Sequence edits to a minibinder against RPABC3

The target was DNA-directed RNA polymerases I, II, and III subunit RPABC3, from Exobasidiomycetes.

Target sequence: MSASSPILYEVGLAIKNIDPDGKKFDRVSRIVLECPTDSSIKVLLDVAVDLYPLQIGRSINMKLTNSLDRGAGRMDEVSLAERNKDAWRLNGPSLADEADYVMHGKIYKYDETASTIVTAYGSFGGLLMALTAEADTLSRLTVGGNVFLLLK

Starting sequence of the 68-residue binder: SVYLMAIVYLPKNGRLPAYRVDPPADPESDEIFWEAVLEDMEDTIEFLREQGDEELAELQLEKYKELQ

Computed backbone of the complex, before any changes:
């Protein structure tokens, strides 16, 4: 079916803390996210708060993808010119249609946190992510890799 | 202080917000982080143009030039 899935990583998370070091910016909060079923997974994420309501205990599905295209290549019937009218407001086949909040960014660093646990650092136009998980589950994330972050 | 512009898309609300953000103050902020930020801005400009969103692409390009 799909020779390559655009989804590089997906995890269900719950908000455990909001602005643990105090709020530094009026429109951005840093949130601590943890996976209820896997205590090795932790995410620190900067979020534009007036666009995505935050509440401790809120369940979030987070996806990291290398494309907003739901599946490989149906561009032969829809030109790039036609898609450009509403690139960020599309009502076509897009992974963004399933999300409440989308950011684009790049993975810029990996650190070893423990022997099999790594932390991947991403920047989405300056909004930061630190994703800690088992190294083999992050194998599709590469330094310099282009990613979309989708929250539902 | 240095200002960045994050692009946040709210598909279900039809909004096209671009957000000004300050990077965290970091006396050890390193060239790896800033190279990644600048490379992401280049990639974002290209992506927006490929999707045909010339308005957001130009806004991001203007910020990119300010950071050079």
């Amino acid at each position: 079916m799909s020779a390559s899935s655009p989804i590089l990583y997906e995890v269900g998370l719950a908000i455990k803390n909001i602005d643990p070091d105090g709020k530094k910016f009026d429109r951005v909060s840093r949130i601590v996210l943890e996976c209820p079923t896997d205590s090795s997974i932790k995410v620190l994420l900067d979020v534009a708060v007036d666009l995505y309501p935050l509440q401790i205990g809120r369940s979030i599905n987070m996806k990291l993808t290398n494309s907003l295209d739901r599946g490989a290549g149906r561009m032969d019937e829809v030109s790039l010119a036609e898609r450009n009218k509403d690139a960020w407001r599309l009502n076509g086949p897009s992974l963004a249609d399933e999300a409440d909040y989308v950011m684009h960014g790049k993975i810029y660093k990996y650190d070893e946190t423990a022997s099999t646990i790594v932390t991947a650092y991403g920047s989405f136009g300056g909004l930061l992510m630190a994703l800690t998980a088992e190294a083999d589950t992050l194998s599709r994330l590469t330094v310099g890799g282009n990613v979309f972050l989708l929250l539902k | 202080s240095v200002y960045l512009m994050a692009i946040v898309y709210l598909p279900k609300n039809g909004r096209l917000p671009a957000y000004r953000v300050d990077p965290p103050a970091d006396p050890e902020s390193d060239e790896i982080f800033w190279e990644a930020v600048l490379e992401d801005m280049e990639d974002t400009i290209e992506f927006l143009r490929e999707q045909g969103d010339e308005e957001l692409a130009e806004l991001q390009l203007e910020k990119y030039k300010e950071l050079q």

All structures and binding outcomes came from computed predictions, and none was measured.

(1) The first mutant carried Tyr9Asn. Tyr9, in the binder's first strand, lay against target Val102 and shared a backbone hydrogen bond with it. The predicted effect was weaker binding, so the starting design remained the parent sequence. The mutant could not be placed reliably on the target. Because asparagine can make the same backbone bond, the loss probably reflected the missing ring or asparagine's poorer fit to a strand.

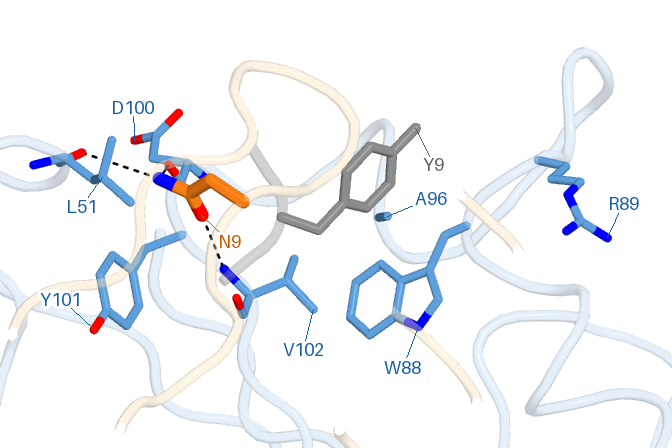
Tyr9Asn near target Trp88, Ala96 and Val102, with the old side chain in gray, the new one in orange and target residues in blue. Only one of the repeated predictions is pictured each time, with dashes for its possible hydrogen bonds; the text follows the consensus of the predictions, so the two can differ.

(2) Met5Lys+Gln51Leu altered two peripheral positions. Met5, in the first strand, grazed target Gly125, and Gln51, in the first helix, grazed target Asn84, Lys85 and Ala87. The pair left a weaker predicted binder and was dropped. No dependable binding mode emerged, and the faint original contacts did not explain why.

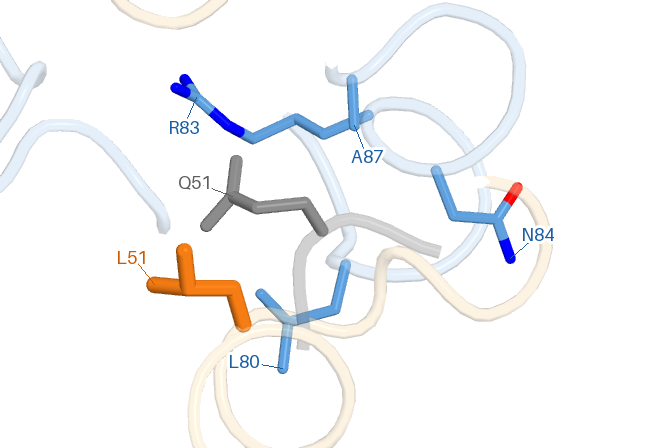
Gln51Leu, laid onto the parent's pose, near target Leu80, Arg83, Asn84 and Ala87.

(3) Val8Leu+Leu56Phe changed a first-strand valine that rested on target Leu51, Tyr101 and Met103, and a second-helix leucine with no stable target contact. The edits were predicted to hurt binding and were not kept. The mutant's placement was uncertain. Leucine may have crowded the hydrophobic patch, although Phe56 could also have disturbed the binder's fold.

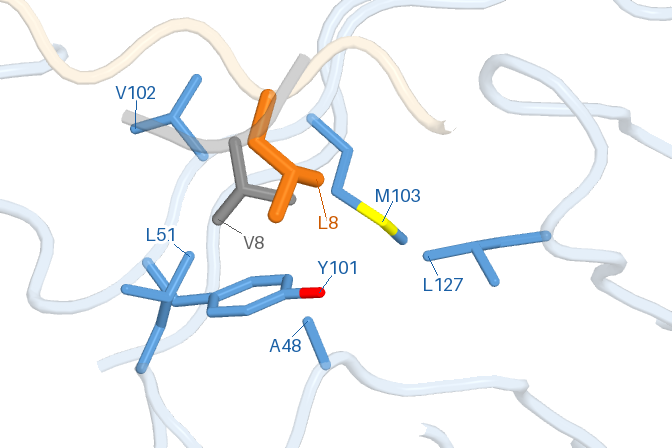
Val8Leu beside target Leu51, Tyr101 and Met103.

(4) Ala6Leu enlarged a first-strand residue that sat against target Gly125 and Leu127. Given this edit, binding was expected to diminish, and Ala6 was retained. No reliable complex was obtained. A glycine lets a partner approach the target backbone closely, so there was probably room for a methyl group but not for leucine.

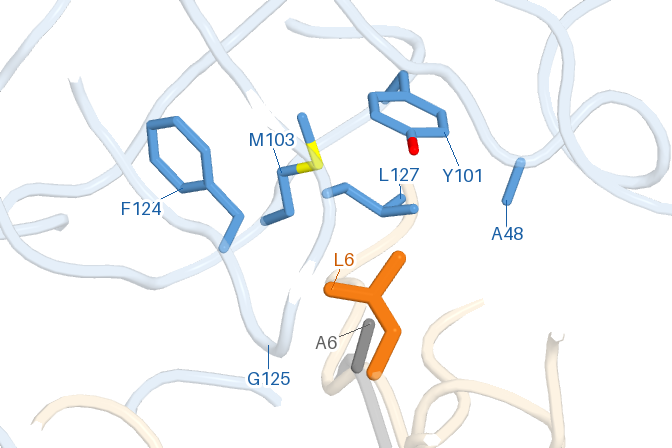
Ala6Leu beside target Met103, Gly125 and Leu127.

(5) Leu10Ala+Asp22Ser shortened one side chain in each strand. Leu10 had contacted target Leu51, and Asp22 target Phe25. With both edits in place, the binder was predicted to underperform the parent sequence, which was kept. Its position on the target was unresolved. Lost hydrophobic cover over target Leu51 was a plausible cause, but the edits were not tested separately.

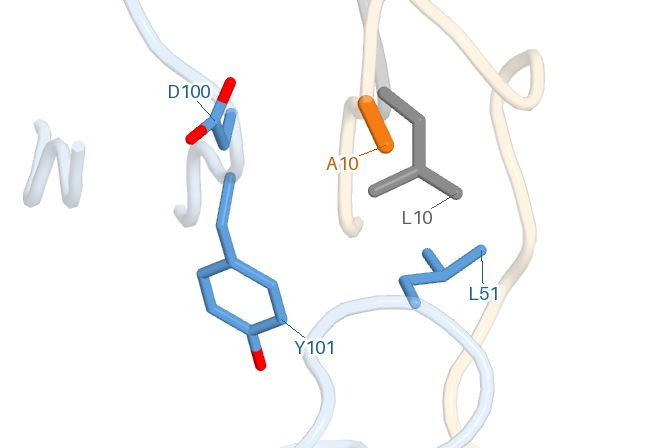
Leu10Ala near target Leu51, Asp100 and Tyr101.

(6) Asp40Ala+Phe47Tyr modified the first helix. Asp40 lay against target Gly105 and Lys106 and hydrogen-bonded to the backbone of target Gly125, while Phe47 touched target Phe148. The computed effect was weaker binding, and the pair was discarded. The mutant had no well-defined pose. Removing the carboxylate may have cost a polar anchor, though the added hydroxyl at position 47 could have contributed.

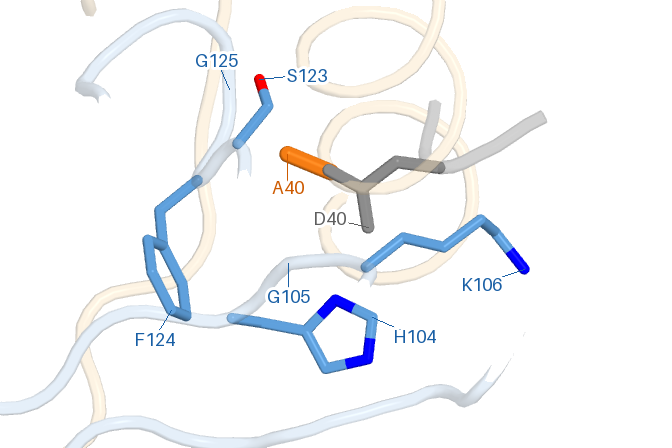
Asp40Ala, laid onto the parent's pose, near target His104, Gly105, Lys106 and Gly125.

(7) Glu39Tyr+Leu48Asn also fell in the first helix, where Glu39 touched target Lys106 and Leu48 made no lasting target contact. These edits left a weaker binder in the prediction and were rejected. New contacts could not be assigned. Asparagine in place of a helical leucine may have destabilized the binder, or tyrosine may have fitted poorly beside the target lysine.

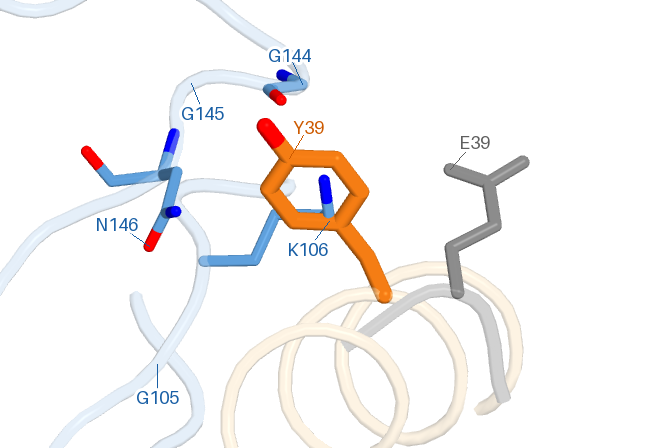
Glu39Tyr, laid onto the parent's pose, near target Lys106 and Asn146.

(8) Tyr9Val+Pro24Trp replaced the tyrosine paired with target Val102 and a second-strand proline that touched target Leu128. The combination was predicted to hurt binding and was set aside. No trustworthy pose resulted. Valine suits strands, so loss of the ring would account for both this mutant and Tyr9Asn, but the bulky tryptophan was an equally possible cause here.

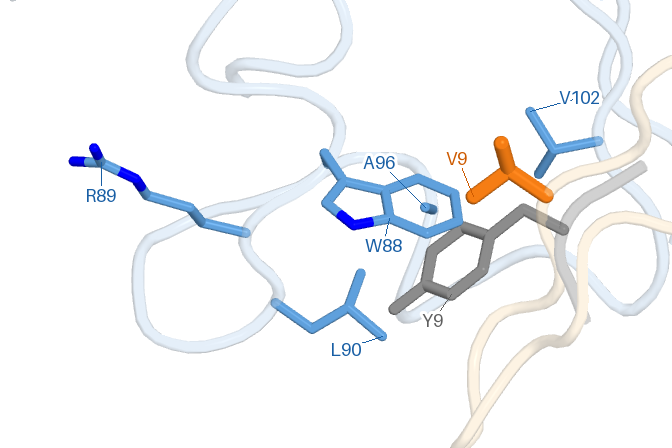
Tyr9Val near target Trp88, Leu90, Ala96 and Val102.

(9) Pro17Glu+Ile32Glu introduced two acidic residues. Pro17, in the second strand, had brushed target Leu51, and Ile32, in the first helix, had rested on target Tyr108. With these edits, the binder was predicted to outperform the parent sequence by a large margin, and it became the new parent sequence. Glu17 made no stable target contact, and Glu32 only skimmed target Tyr108 and Lys109. Elsewhere, binder Asp30 gained a salt bridge to target Lys109, binder Phe33 reached target Ser123, and binder Asp40 lost its bond to target Gly125. The benefit may have been indirect: removing proline can regularize a strand, and added negative charge suits a surface bearing lysines.

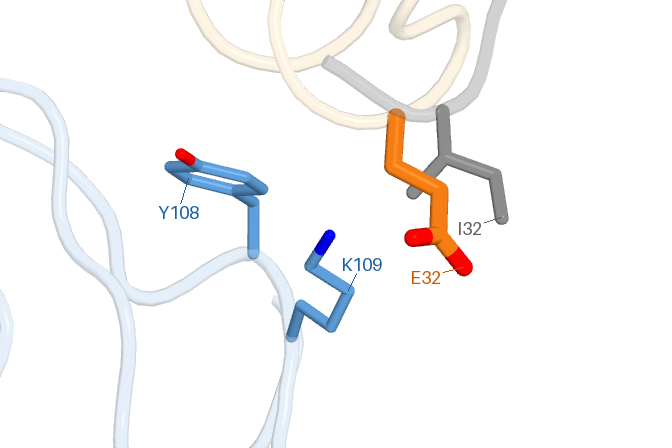
Ile32Glu beside target Tyr108 and Lys109.

(10) Tyr9His+Asp40Tyr came next. Tyr9 now contacted target Ala96 as well as Val102, while Asp40 hydrogen-bonded to target His104 and lay against target Gly105 and Lys106. The predicted effect was much weaker binding, and neither edit was kept. The complex could not be modelled reliably. Tyrosine was probably too large for position 40, and the more polar histidine may have suited the nonpolar neighbours of position 9 less well.

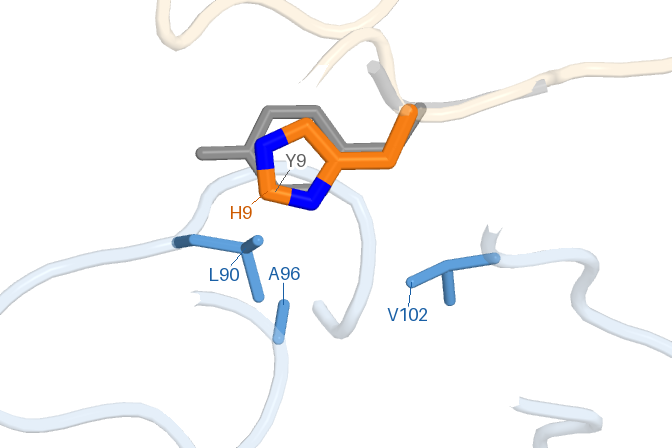
Tyr9His near target Leu90, Ala96 and Val102.

(11) Ile7Ala+Val8Thr changed adjacent first-strand residues. Ile7 lightly touched target Val102, Met103 and His104, and Val8 sat on target Leu51 and Tyr101. The pair left a far weaker predicted binder and was dropped. Both positions kept their partners, but the pose shifted. Binder Ala6, Pro11 and Val21 lost contact with target Gly125, Val102 and Leu127, respectively, and gains such as a salt bridge from binder Glu32 to target Lys109 did not compensate. A hydroxyl on the hydrophobic patch, or a strand made less stable by alanine, may have been responsible.

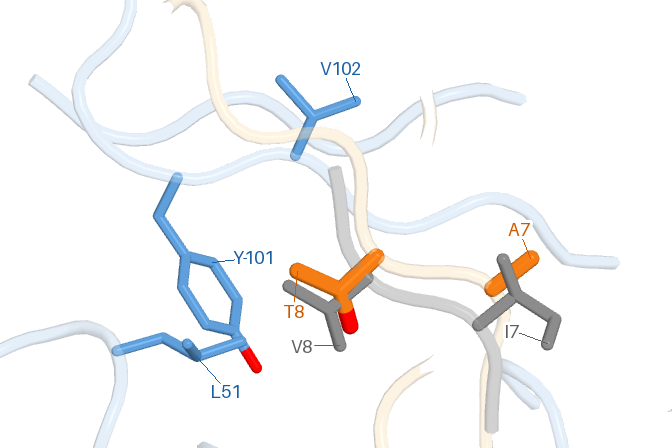
Ile7Ala+Val8Thr near target Leu51, Tyr101 and Val102.

(12) Tyr9Phe+Pro23Phe removed the hydroxyl from the residue touching target Ala96 and Val102 and replaced a second-strand proline that had no stable target contact. Given these edits, binding was expected to improve greatly, and both entered the parent sequence. Phe9 kept the contact and backbone bond with target Val102, while Phe23 settled against target Val28, Gly126 and Leu127. The pose shifted, bringing binder Leu10 to target Tyr101 and binder Pro24 to target Phe25. Binder Val21 moved from target Leu127 to Ala48, and binder Tyr19 left target Arg27 and Ala48. Burial of the new ring was the most evident explanation, although neither edit was isolated.

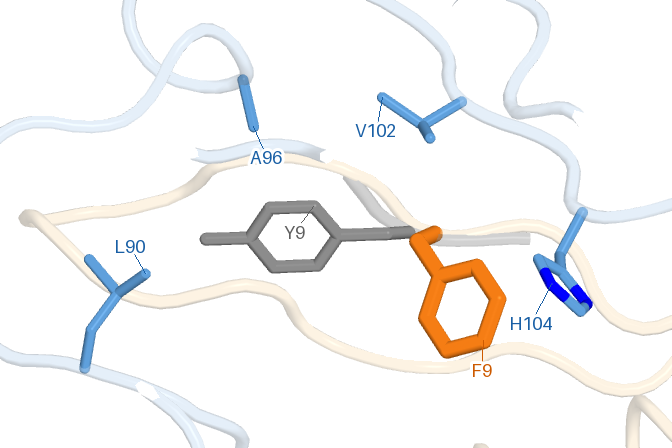
Tyr9Phe near target Leu90, Ala96, Val102 and His104.

(13) Leu10Ala+Ala36Glu altered the leucine covering target Leu51 and Tyr101 and a first-helix alanine facing target Tyr108. The edits hurt predicted binding and were not carried forward. Ala10 retained only target Leu51, while Glu36 touched target Lys106 and Tyr108. Binder Pro11 lost target Ala96 and Ala99, and binder Leu16 lost target Trp88. Together with mutant 5, this suggested that Leu10 helped seat this end of the strand, though both tests included a second edit.

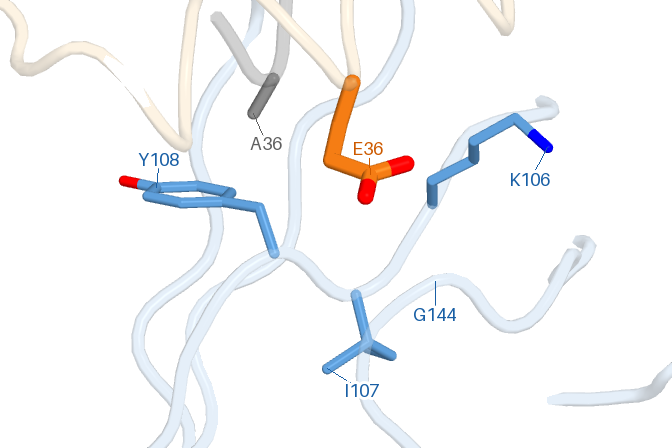
Ala36Glu beside target Lys106 and Tyr108.

(14) Gln60Leu changed a second-helix residue that made no lasting contact with the target. With it in place, the binder was predicted to outperform the parent sequence, and the edit was adopted. Leu60 likewise had no stable target partner. Binder Asp43 gained a hydrogen bond to target Asn146, and binder Asp40 gained contact with target Gly105 while losing a bond to target Gly125 that had reappeared in the parent. Leucine may have stabilized the helix or the binder's core, affecting the interface indirectly.

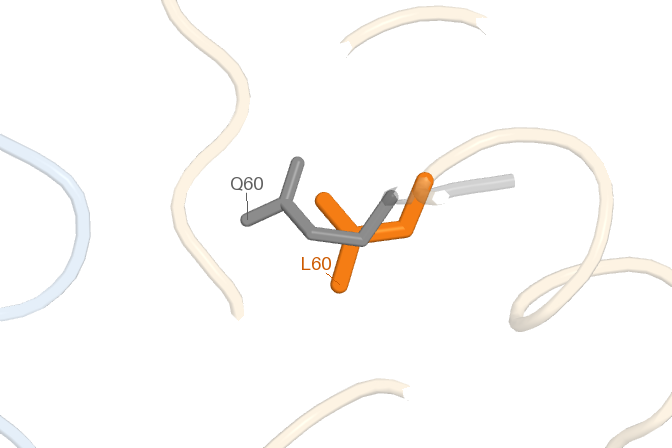
Gln60Leu, with no target residue near enough to be drawn.

(15) Glu39Leu removed the charge from a residue that lay against target Lys106 and formed a salt bridge with it. Predicted binding became neither appreciably stronger nor weaker, and Glu39 stayed. Leu39 still touched the lysine. The salt bridge apparently added little, or nonpolar contact with the lysine's carbon chain made up for it.

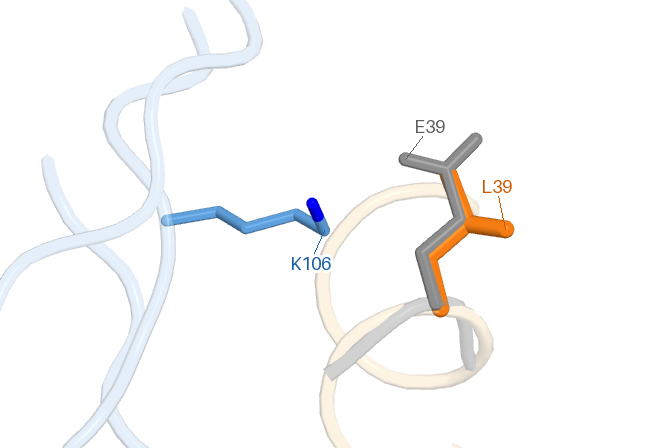
Glu39Leu beside target Lys106.

(16) Asp30Ser replaced the loop residue that formed a salt bridge with target Lys109. The edit left an about equally good predicted binder, and the parent sequence was unchanged. Ser30 lost the bridge and only grazed target Tyr108. This ion pair probably contributed little, as is common where water competes for surface charges.

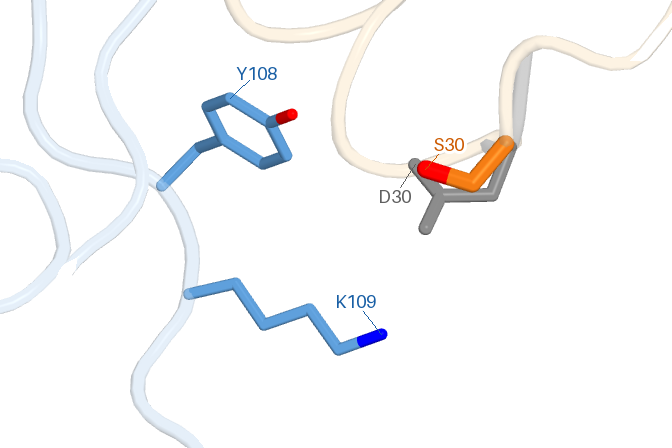
Asp30Ser near target Tyr108 and Lys109.

(17) Leu16Val+Asp40Tyr changed a second-strand leucine resting on target Trp88 and Leu90, and the aspartate that hydrogen-bonded to target His104 and touched target Gly105. The pair was predicted to hurt binding severely and was rejected. As with both earlier replacements of Asp40, no reliable pose was found. This pointed to a need for a small polar residue there, although shortening Leu16 may have added to the loss.

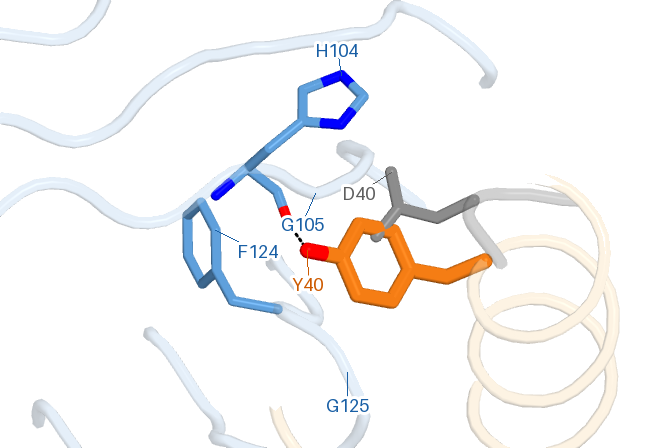
Asp40Tyr near target His104, Gly105, Phe124 and Gly125.

(18) Pro11Gly+Phe33Trp affected two well-connected residues. Pro11, in the first strand, touched target Ala96, Ala99, Asp100 and Val102, and Phe33, in the first helix, touched target Tyr108, Ser123 and Gly126. Given these edits, binding was expected to diminish, and they were discarded. Gly11 kept only faint contacts. Trp33 lost target Ser123 but hydrogen-bonded to the backbone of target Gly126. The loss of proline's surface and rigidity may have outweighed that bond and the contacts gained elsewhere.

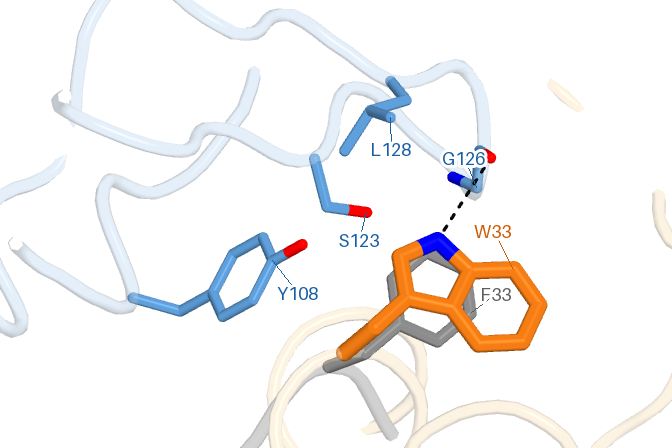
Phe33Trp beside target Tyr108, Ser123, Gly126 and Leu128.

(19) Gly14Gln+Glu39Asp replaced a loop glycine that brushed target Leu90 and shortened the glutamate paired with target Lys106. With both in place, the binder was predicted to fall far below the parent sequence, which was retained. Gln14 still only brushed target Leu90, and Asp39 touched the lysine without a salt bridge. The pose shifted, and despite some new contacts, binder Leu16, Val21 and Phe23 lost target Leu90, Ala48 and Val28, respectively. Since Glu39Leu had shed the same bridge without evident cost, likelier causes were a loop that needed glycine's flexibility or aspartate's poorer fit to a helix.

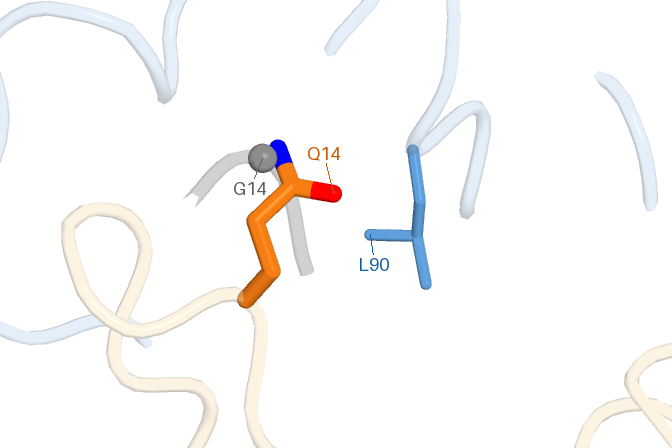
Gly14Gln near target Leu90, with the parent binder laid onto the mutant's pose.

The best design overall was mutant 14, which carried Tyr9Phe+Pro17Glu+Pro23Phe+Ile32Glu+Gln60Leu. Its interface was modelled with confidence, and its predicted binding was far better than that of the starting design.

Final sequence: SVYLMAIVFLPKNGRLEAYRVDFPADPESDEEFWEAVLEDMEDTIEFLREQGDEELAELLLEKYKELQ

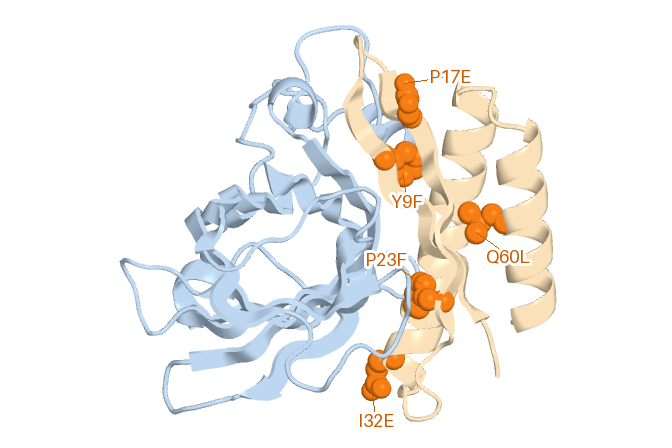
The final complex, with the target in pale blue, the binder in pale orange and the side chains that differ from the start as orange spheres.

Against this target, the predictions favored a binder strand that paired with the backbone of target Val102 and presented closely fitted nonpolar side chains. These were a small Ala6 against target Gly125 and Leu127, Val8 and Leu10 over target Leu51 and Tyr101, phenylalanine or tyrosine at position 9, and Pro11 against target Ala96 and Ala99. The best design extended this surface with Leu16 on target Trp88 and Leu90, and Phe23 on target Val28, Gly126 and Leu127. In the first helix, the predictions favored Phe33 against target Tyr108 and a compact Asp40 bonded to target His104. Leu60 helped from outside the interface, and glutamates at binder positions 17 and 32 were favored as a pair. The salt bridges to target Lys106 and Lys109 each appeared dispensable when removed alone.

The clearest changes to avoid were leucine at binder position 6 and asparagine at position 9, each tested singly. With less certainty, because the edits came in pairs, the predictions also disfavored replacing Asp40, making Val8 larger or polar, trimming Leu10 or Pro11, and giving up the loop glycine at position 14.